Shaping a nanobody to a DUF4031 domain-containing protein

A tryptophan, carried on a strand and followed by a leucine, is the most distinctive residue of the site considered here. The target is a DUF4031 domain-containing protein from unclassified Gemmatimonadota, possibly just one domain of it, and the binder is a nanobody (VHH). All structures and binding effects described here are inferred by computation, not observed in experiments.

Target sequence: MRFALNGGVWLHRHKIDDEPMVHLVSSDKEKLLALGRTLGFQARWLQYKPLKDPDTGIRVPAWHWDVLGEKLRLLEPT

Starting nanobody: DVQLVESGGGLVQPGGSLRLSCAASESSRSLIQMAWYRQGPGEQRELVAVILGPSFTDYADSVKGRFTISRDNAKNMVYLLMSNLRPEDTAVYYCNRDEAEPWGQGTQVTVSS

Here is the predicted structure of the unmutated complex.
């Protein structure tokens, strides 16, 4: 998670009702938008959610994509 | 459970190059995100490079322009090409997918004249 706080893109795995889901997270909005374009995401789907720096407690602006269902296949390595 | 084995470390002079390898015990198709980390003496483990999905890569600022992460899914391999190495790059290098246990033994990289 520190990588995302510093502007890196990080994949964080979740489950919702036993269904797999991932967040693609970064404090660098433009990097996430560029990644989203390669995946066919629309910019309006980008979610804002600050990340808490665990060392300082300060919240840093951050964004994420929600990726679930059929879209998970877009993340598979080829 | 995925087993990850790092290799390719060694002793090099400043300005030199090395390629590290990470062999995964399972198909890398299920390994959407893979990353390289390093830990120097008395330091915390830090992420240096990530590869996500088919072609997205990202790097820590300290290694941008010098390190390149890549993968070969047919061989279940992830690589880290390190160029223009500096003494500050001396560390044990690890690969992992999620910063999760277990970690491998790592591979030592020592940059010294």
């Amino acid at each position: 998670m520190r990588f995302a706080l510093n502007g890196g893109v990080w994949l964080h795995r979740h489950k919702i009702d036993d269904e797999p889901m991932v967040h693609l997270v970064s404090s660098d909005k433009e990097k996430l938008l560029a990644l989203g374009r390669t995946l066919g995401f629309q910019a309006r789907w980008l979610q804002y959610k600050p990340l808490k720096d665990p060392d300082t407690g300060i919240r840093v602006p951050a964004w994420h994509w929600d990726v679930l269902g059929e879209k998970l296949r877009l993340l598979e390595p080829t | 459970d995925v087993q990850l084995v790092e290799s390719g470390g060694g002793l090099v002079q400043p300005g030199g190059s090395l390629r590290l390898s990470c062999a995964a015990s399972e198909s890398s198709r299920s390994l959407i995100q893979m990353a390289w980390y390093r830990q120097g003496p008395g330091e915390q483990r830090e992420l240096v490079a990530v590869i996500l999905g088919p072609s997205f890569t990202d790097y820590a600022d300290s290694v941008k322009g010098r390190f390149t992460i890549s993968r070969d899914n047919a061989k279940n391999m992830v690589y880290l090409l390190m160029s223009n190495l500096r003494p500050e790059d001396t560390a044990v290098y690890y690969c992992n997918r999620d910063e999760a246990e277990p970690w491998g033994q790592g591979t030592q990289v020592t940059v010294s004249s």

Residues are numbered sequentially along each chain, not by an antibody scheme. The tryptophan is target W10, in a strand with L11 and R13. Around it lie F3, K31 and L35 in helices, V9 in a loop, and a terminal loop running from L75 to T78. In the starting design, the nanobody's CDR1 meets W10, L11 and L75, its CDR2 stretches from F3 and K31 to T78, and its CDR3 reaches W10 and R13. Every edit is made to the nanobody, and each mutant is built from and compared with the running best, initially the starting design.

The pair I32F and D98L appears strongly detrimental to predicted binding. In CDR1, I32 lies against target L11 and L75, while D98 in CDR3 forms a salt bridge with target R13. The mutant cannot be placed on the target with confidence, so its contacts are unknown. The bulky ring, the lost charge or both could be responsible, and neither edit is kept.

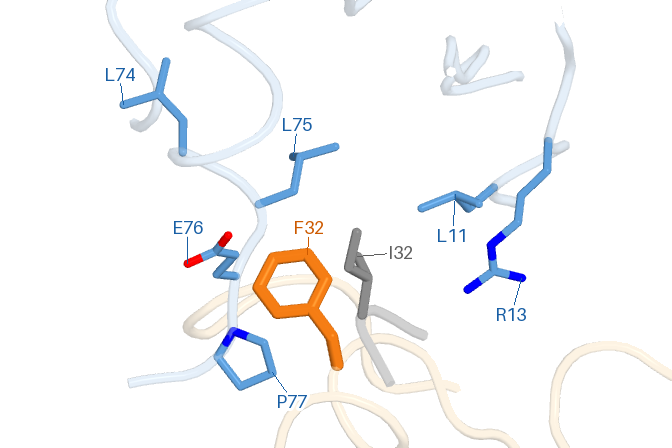
I32F, with the mutant laid onto the earlier design's pose near target L11, L75 and E76; the old side chain is gray, the new one orange and target residues blue. In every panel, a dashed line is a polar contact in that particular model; some don't hold up in repeat predictions, and the text doesn't count them.

I32R yields a binder that is predicted to grip the target more firmly, and it becomes the running best. The arginine gives up the isoleucine's contact with target L11 but keeps L75, and nanobody N73 gains a contact with target P77. A long, flexible side chain may fit more easily beside the terminal loop, although these small changes do not fully explain the gain.

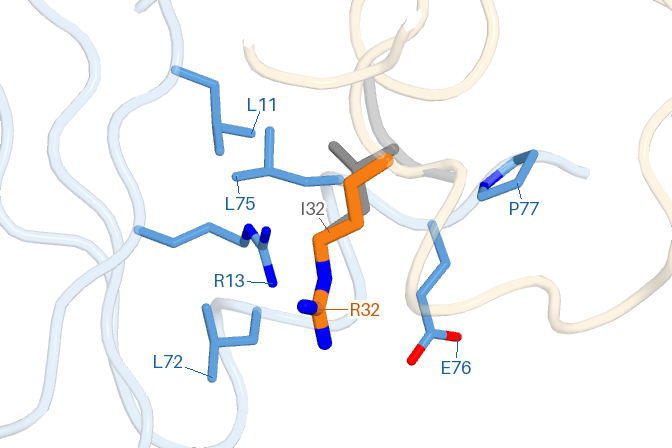
I32R among target L11, L72, L75 and E76.

The F56L variant shows much poorer predicted binding and is discarded. The phenylalanine in CDR2 spans target V9, K31 and L35, whereas leucine reaches only L35. Elsewhere, nanobody P54 gains target P77 and nanobody E99 loses target W10. Both side chains are hydrophobic, so the breadth of the ring is probably what lets it cover loop and helix together.

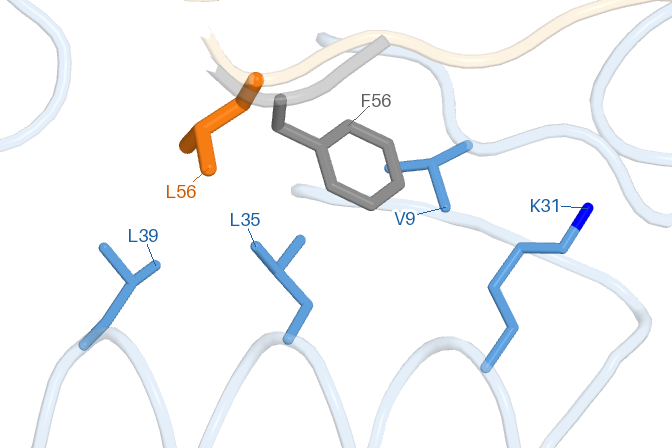
F56L beside target V9, K31 and L35.

R32M appears inconsequential for predicted binding, so arginine stays. Where arginine touches target L75, methionine touches L11, L72, L75 and E76, and the backbone at nanobody R29 and S30 gains hydrogen bonds to target R13. The extra contacts bring no net benefit. Since methionine is uncharged, the two side chains may succeed through their shared length and flexibility.

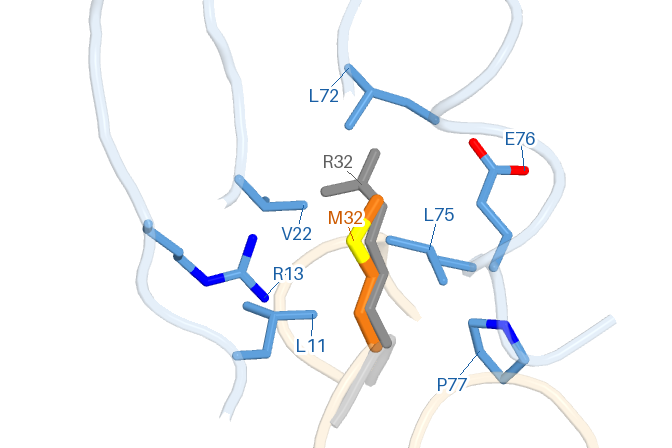
R32M among target L11, L72, L75 and E76.

L52E yields a binder expected to grip the target far less firmly, and it is rejected. The leucine in CDR2 rests against target V9 and L11, and with glutamate no reliable bound arrangement emerges. The likely reason is that a carboxylate among these nonpolar residues would shed its water without finding a compensating charge.

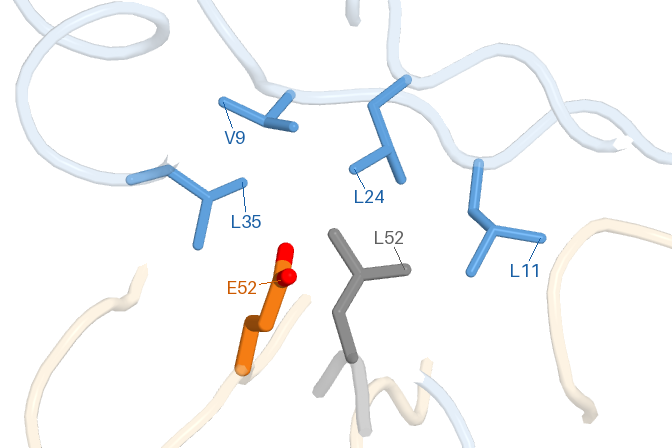
L52E near target V9, L11, L24 and L35.

The Y59T variant shows essentially unchanged binding in the model and is not adopted. Tyrosine and threonine alike only graze target F3, which suggests that this CDR2 side chain lies too far toward the rim for its ring to matter.

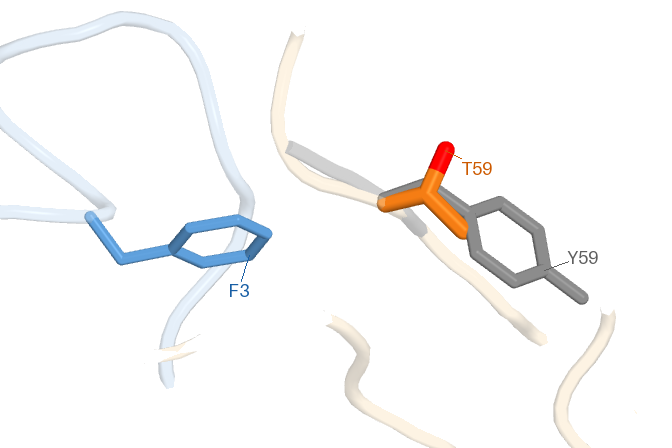
Y59T next to target F3.

R97Q appears to make little difference to computed binding, leaving the running best as it is. The arginine in CDR3 sits near the like charge of target R13, whereas glutamine merely brushes W10 and R13. Nanobody R32 also gains a salt bridge with target E76. Both changes look favorable on paper, but charges exposed to water are often screened, which may be why little comes of them.

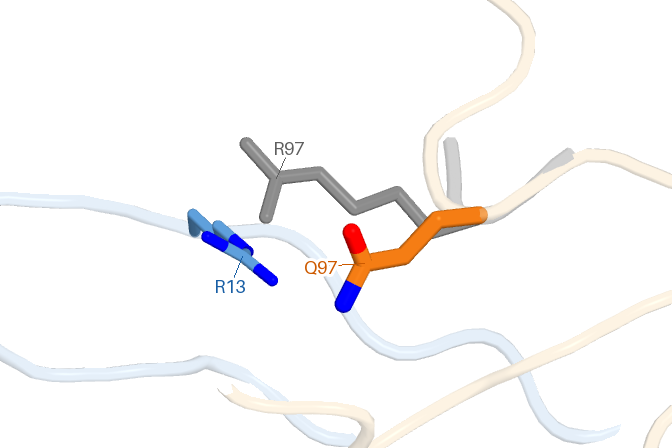
R97Q next to target R13.

E99P yields a binder with a weaker predicted grip, and it is dropped. Proline in CDR3 touches target W10 just as glutamate does, while nanobody V50 gains W10 and nanobody E101 gains a salt bridge with target R13. The contacts therefore do not explain the loss. Proline may constrain the loop unfavorably, or the acidic group may be missed.

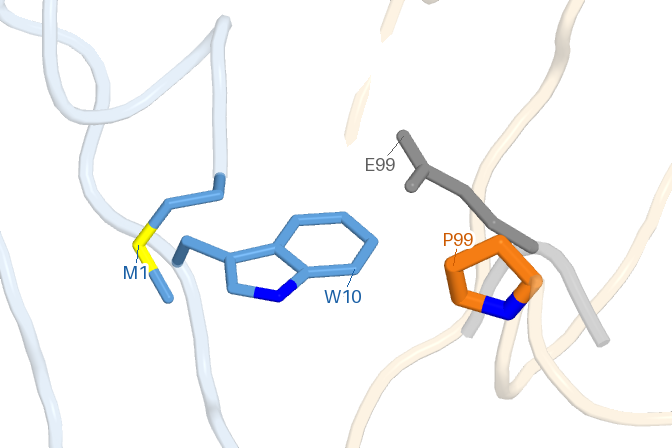
E99P beside target M1 and W10.

The L52I variant shows better predicted binding and becomes the running best, carrying R32 with it. Leucine touches target V9 and L11, and isoleucine keeps both while adding W10 and L24. The two are isomers, so the gain points to shape: branching closer to the backbone seems to suit this hydrophobic patch.

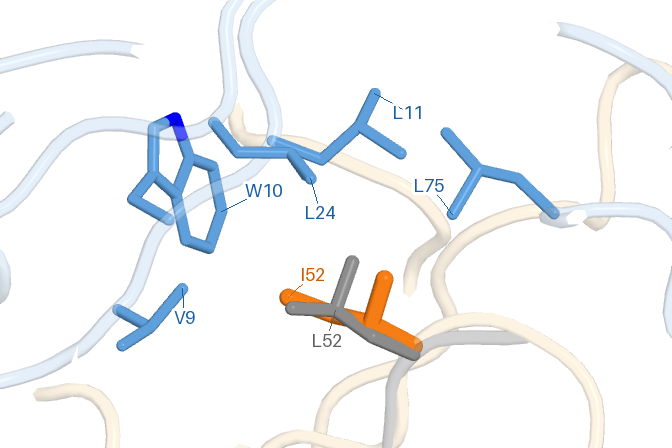
L52I among target V9, W10, L11 and L24.

Together, Q33Y and D98W appear highly detrimental to modelled binding, and neither is retained. Q33 in CDR1 lies against target W10 and L11 and hydrogen-bonds to the L11 backbone, but tyrosine keeps only a packing contact with L11. Tryptophan at nanobody position 98 trades the salt bridge with target R13 for packing against L11 and R13. The pose shifts, moving nanobody I52 off target W10 and L11 and onto L35. This mutant cannot apportion the damage between its edits.

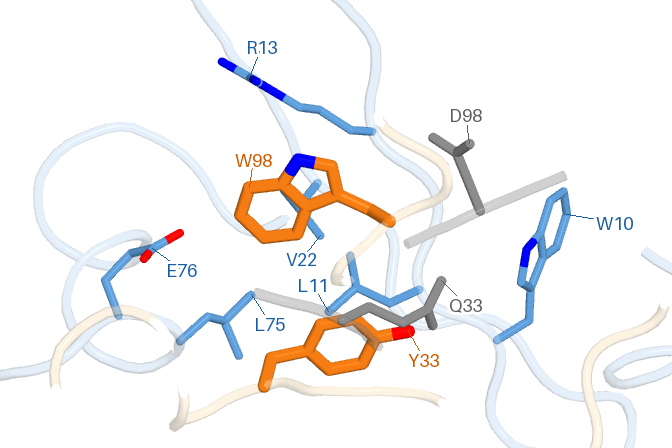
Q33Y and D98W around target W10, L11 and R13.

G53K yields a binder predicted to hold the target much less firmly, so it is set aside. The glycine in CDR2 hardly reaches target L75, E76 and P77, whereas lysine lies against all three. Nanobody R32 gains target L11 and a salt bridge with E76, but nanobody I52 and E99 lose target W10, and R71 loses P77. The long, charged side chain may be accommodated at the expense of contacts elsewhere.

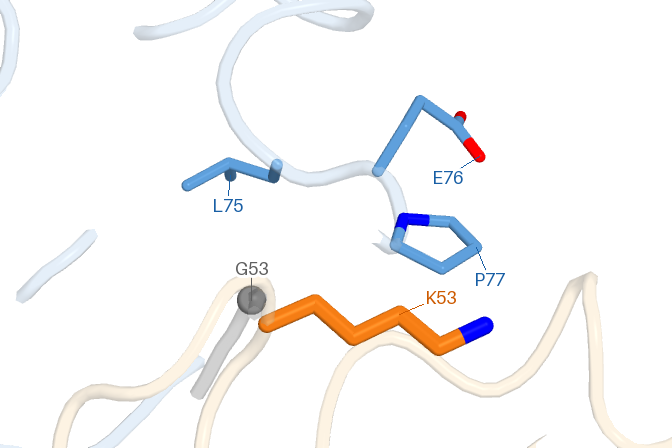
G53K against target L75, E76 and P77.

The I52T variant shows far poorer computed binding, and isoleucine remains. Of target V9, W10, L11 and L24, threonine retains only L11, although nanobody V50 picks up W10. Threonine branches as isoleucine does but is smaller and bears a hydroxyl. Taken with glutamate and leucine, it suggests that the patch needs nonpolar bulk first, with shape as a refinement.

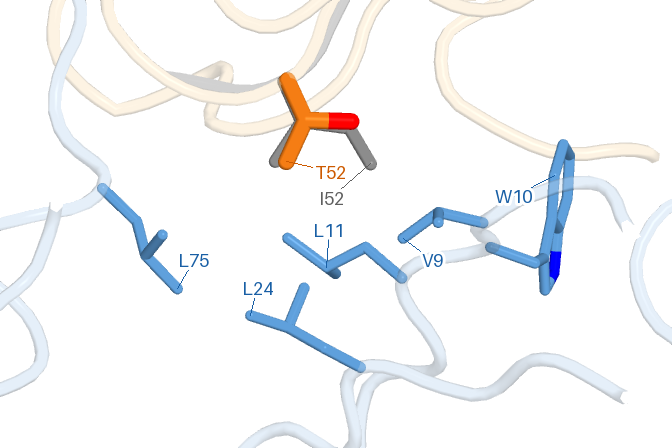
I52T among target V9, W10, L11 and L24.

E99D appears neutral for predicted binding and is not carried forward. The shorter aspartate still touches target W10. Like glutamate and unlike proline, it offers both a negative charge and an unconstrained backbone, so it does not reveal which of the two matters.

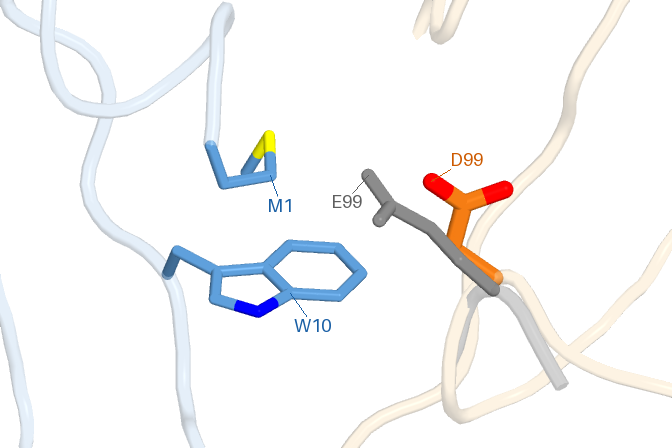
E99D beside target M1 and W10.

D58N yields a binder that is expected to grip less firmly, and it is not kept. The aspartate in CDR2 touches target F3 and K31, hydrogen-bonds to the V9 backbone and forms a salt bridge with K31. Asparagine preserves the hydrogen bond and lies against F3, G8 and V9, but loses K31. Target W10 also exchanges nanobody E99 for V50. With the side chain's shape nearly unchanged, the missing charge is the likeliest cause.

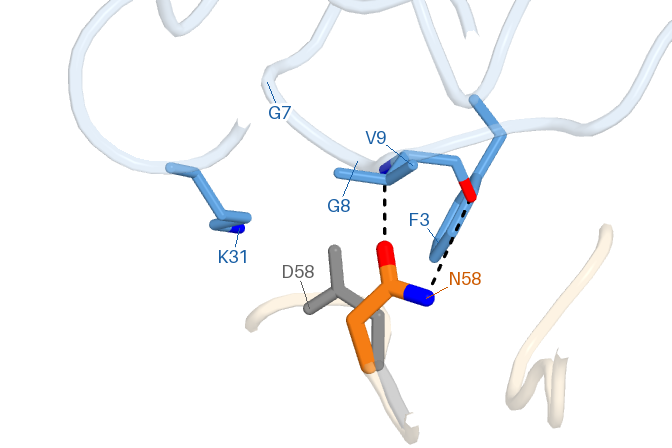
D58N near target F3, V9 and K31.

The V50L variant shows about the same predicted binding, so valine stays. In CDR2, valine touches target F3, and leucine extends to W10 as well. Nanobody I52 loses W10 at the same time, so the contact seems simply to pass from one residue to its neighbor.

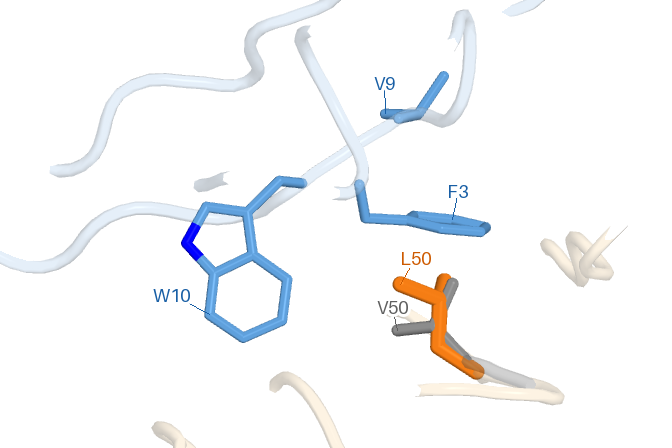
V50L near target F3, V9 and W10.

Q33Y on its own appears strongly detrimental to predicted binding and is rejected. Tyrosine again touches only target L11, losing W10 and the backbone hydrogen bond, and nanobody L47 and I52 lose W10 too. A slender amide can pair with the strand's backbone where a rigid ring presumably crowds it. This edit could by itself account for the loss in the double mutant, leaving the effect of D98W unresolved.

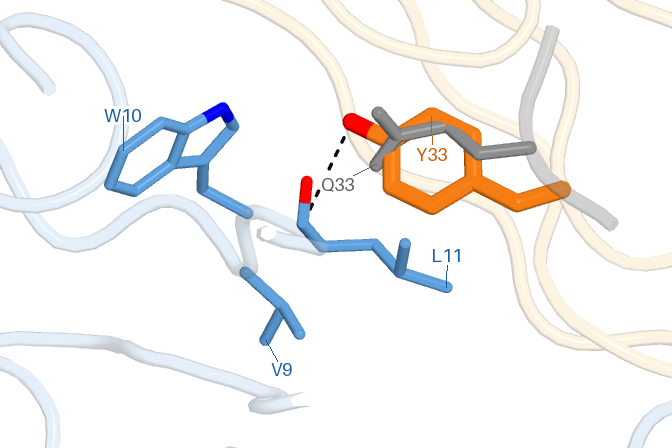
Q33Y beside target V9, W10 and L11.

Combining G53L with R97Q yields a binder predicted to grip the target more firmly, and both edits enter the running best. Leucine lies against target L75, E76 and P77, which glycine scarcely reaches, and glutamine removes the like charge near target R13. Nanobody R32 gains a salt bridge with target E76 and a hydrogen bond to the L75 backbone, and P54 gains target T78, while I52 loses W10 and R71 loses P77. Because R97Q alone made little difference earlier, leucine is the likelier contributor, though it is not tested separately. Lysine reaches the same loop residues, so leucine's compact, nonpolar character may be what counts.

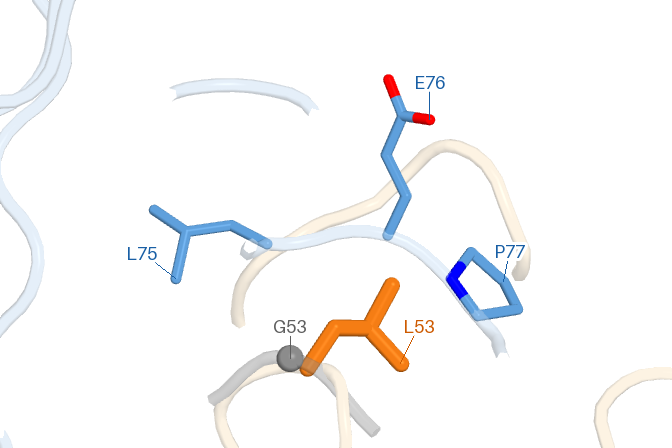
G53L against target L75, E76 and P77.

The L53T variant shows much poorer modelled binding, and leucine is retained. Threonine gives up the close fit to target L75, E76 and P77, making only glancing contact with L39, L74 and L75. Nanobody R32 also loses target L72, its hydrogen bond to L75 and its salt bridge with E76. Leucine thus seems both to cover the loop and to support the arginine's interactions with it.

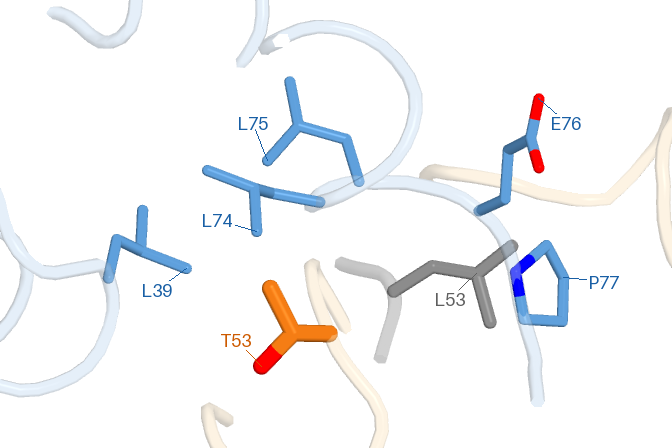
L53T near target L39, L74, L75, E76 and P77.

R29N appears inconsequential for computed binding, and the running best is unchanged. Arginine and asparagine at this CDR1 position each only skim target P77, so neither length nor charge seems to count for much here.

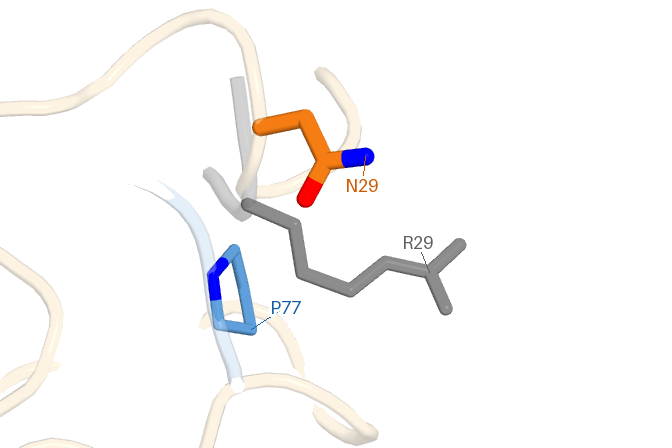
R29N next to target P77.

The best design overall carries I32R, L52I, G53L and R97Q. It is predicted to bind far better than the starting design, and its interface is modelled with confidence.

Final nanobody: DVQLVESGGGLVQPGGSLRLSCAASESSRSLRQMAWYRQGPGEQRELVAVIILPSFTDYADSVKGRFTISRDNAKNMVYLLMSNLRPEDTAVYYCNQDEAEPWGQGTQVTVSS

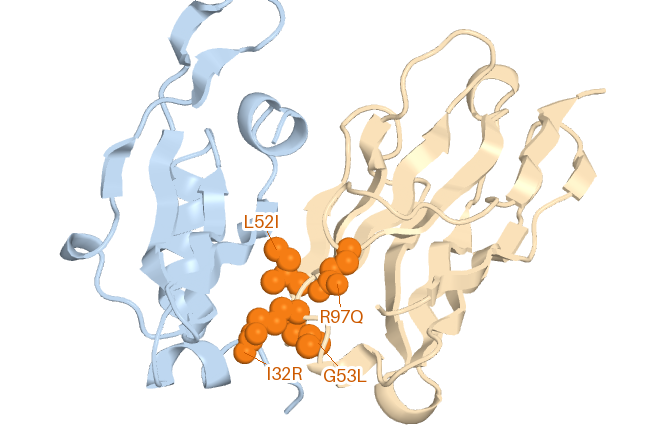
The whole final complex, with the target pale blue, the nanobody pale orange and the side chains that differ from the start as orange spheres.

The predictions favor a binder that combines well-fitted hydrophobic side chains with a few precise polar ones. Along the target strand, they favor glutamine at nanobody position 33, meeting W10 and the L11 backbone, and isoleucine at 52, against L11 and L24. Toward target K31 and L35, they favor phenylalanine at 56 and a negatively charged aspartate at 58. At the target's terminal loop, they favor leucine at 53 and a long, flexible side chain at 32, where arginine pairs with E76 in the final model and methionine did as well in an earlier background. Nanobody D98 keeps its salt bridge with target R13, although no mutant isolates its value.

The substitutions tried at nanobody positions 29, 50, 59 and 97 make little predicted difference on their own, and position 99 accepts either acidic residue. The predictions argue against tyrosine at 33, polar or charged residues at 52, lysine or threonine at 53, a smaller side chain at 56, loss of the charge at 58 and proline at 99.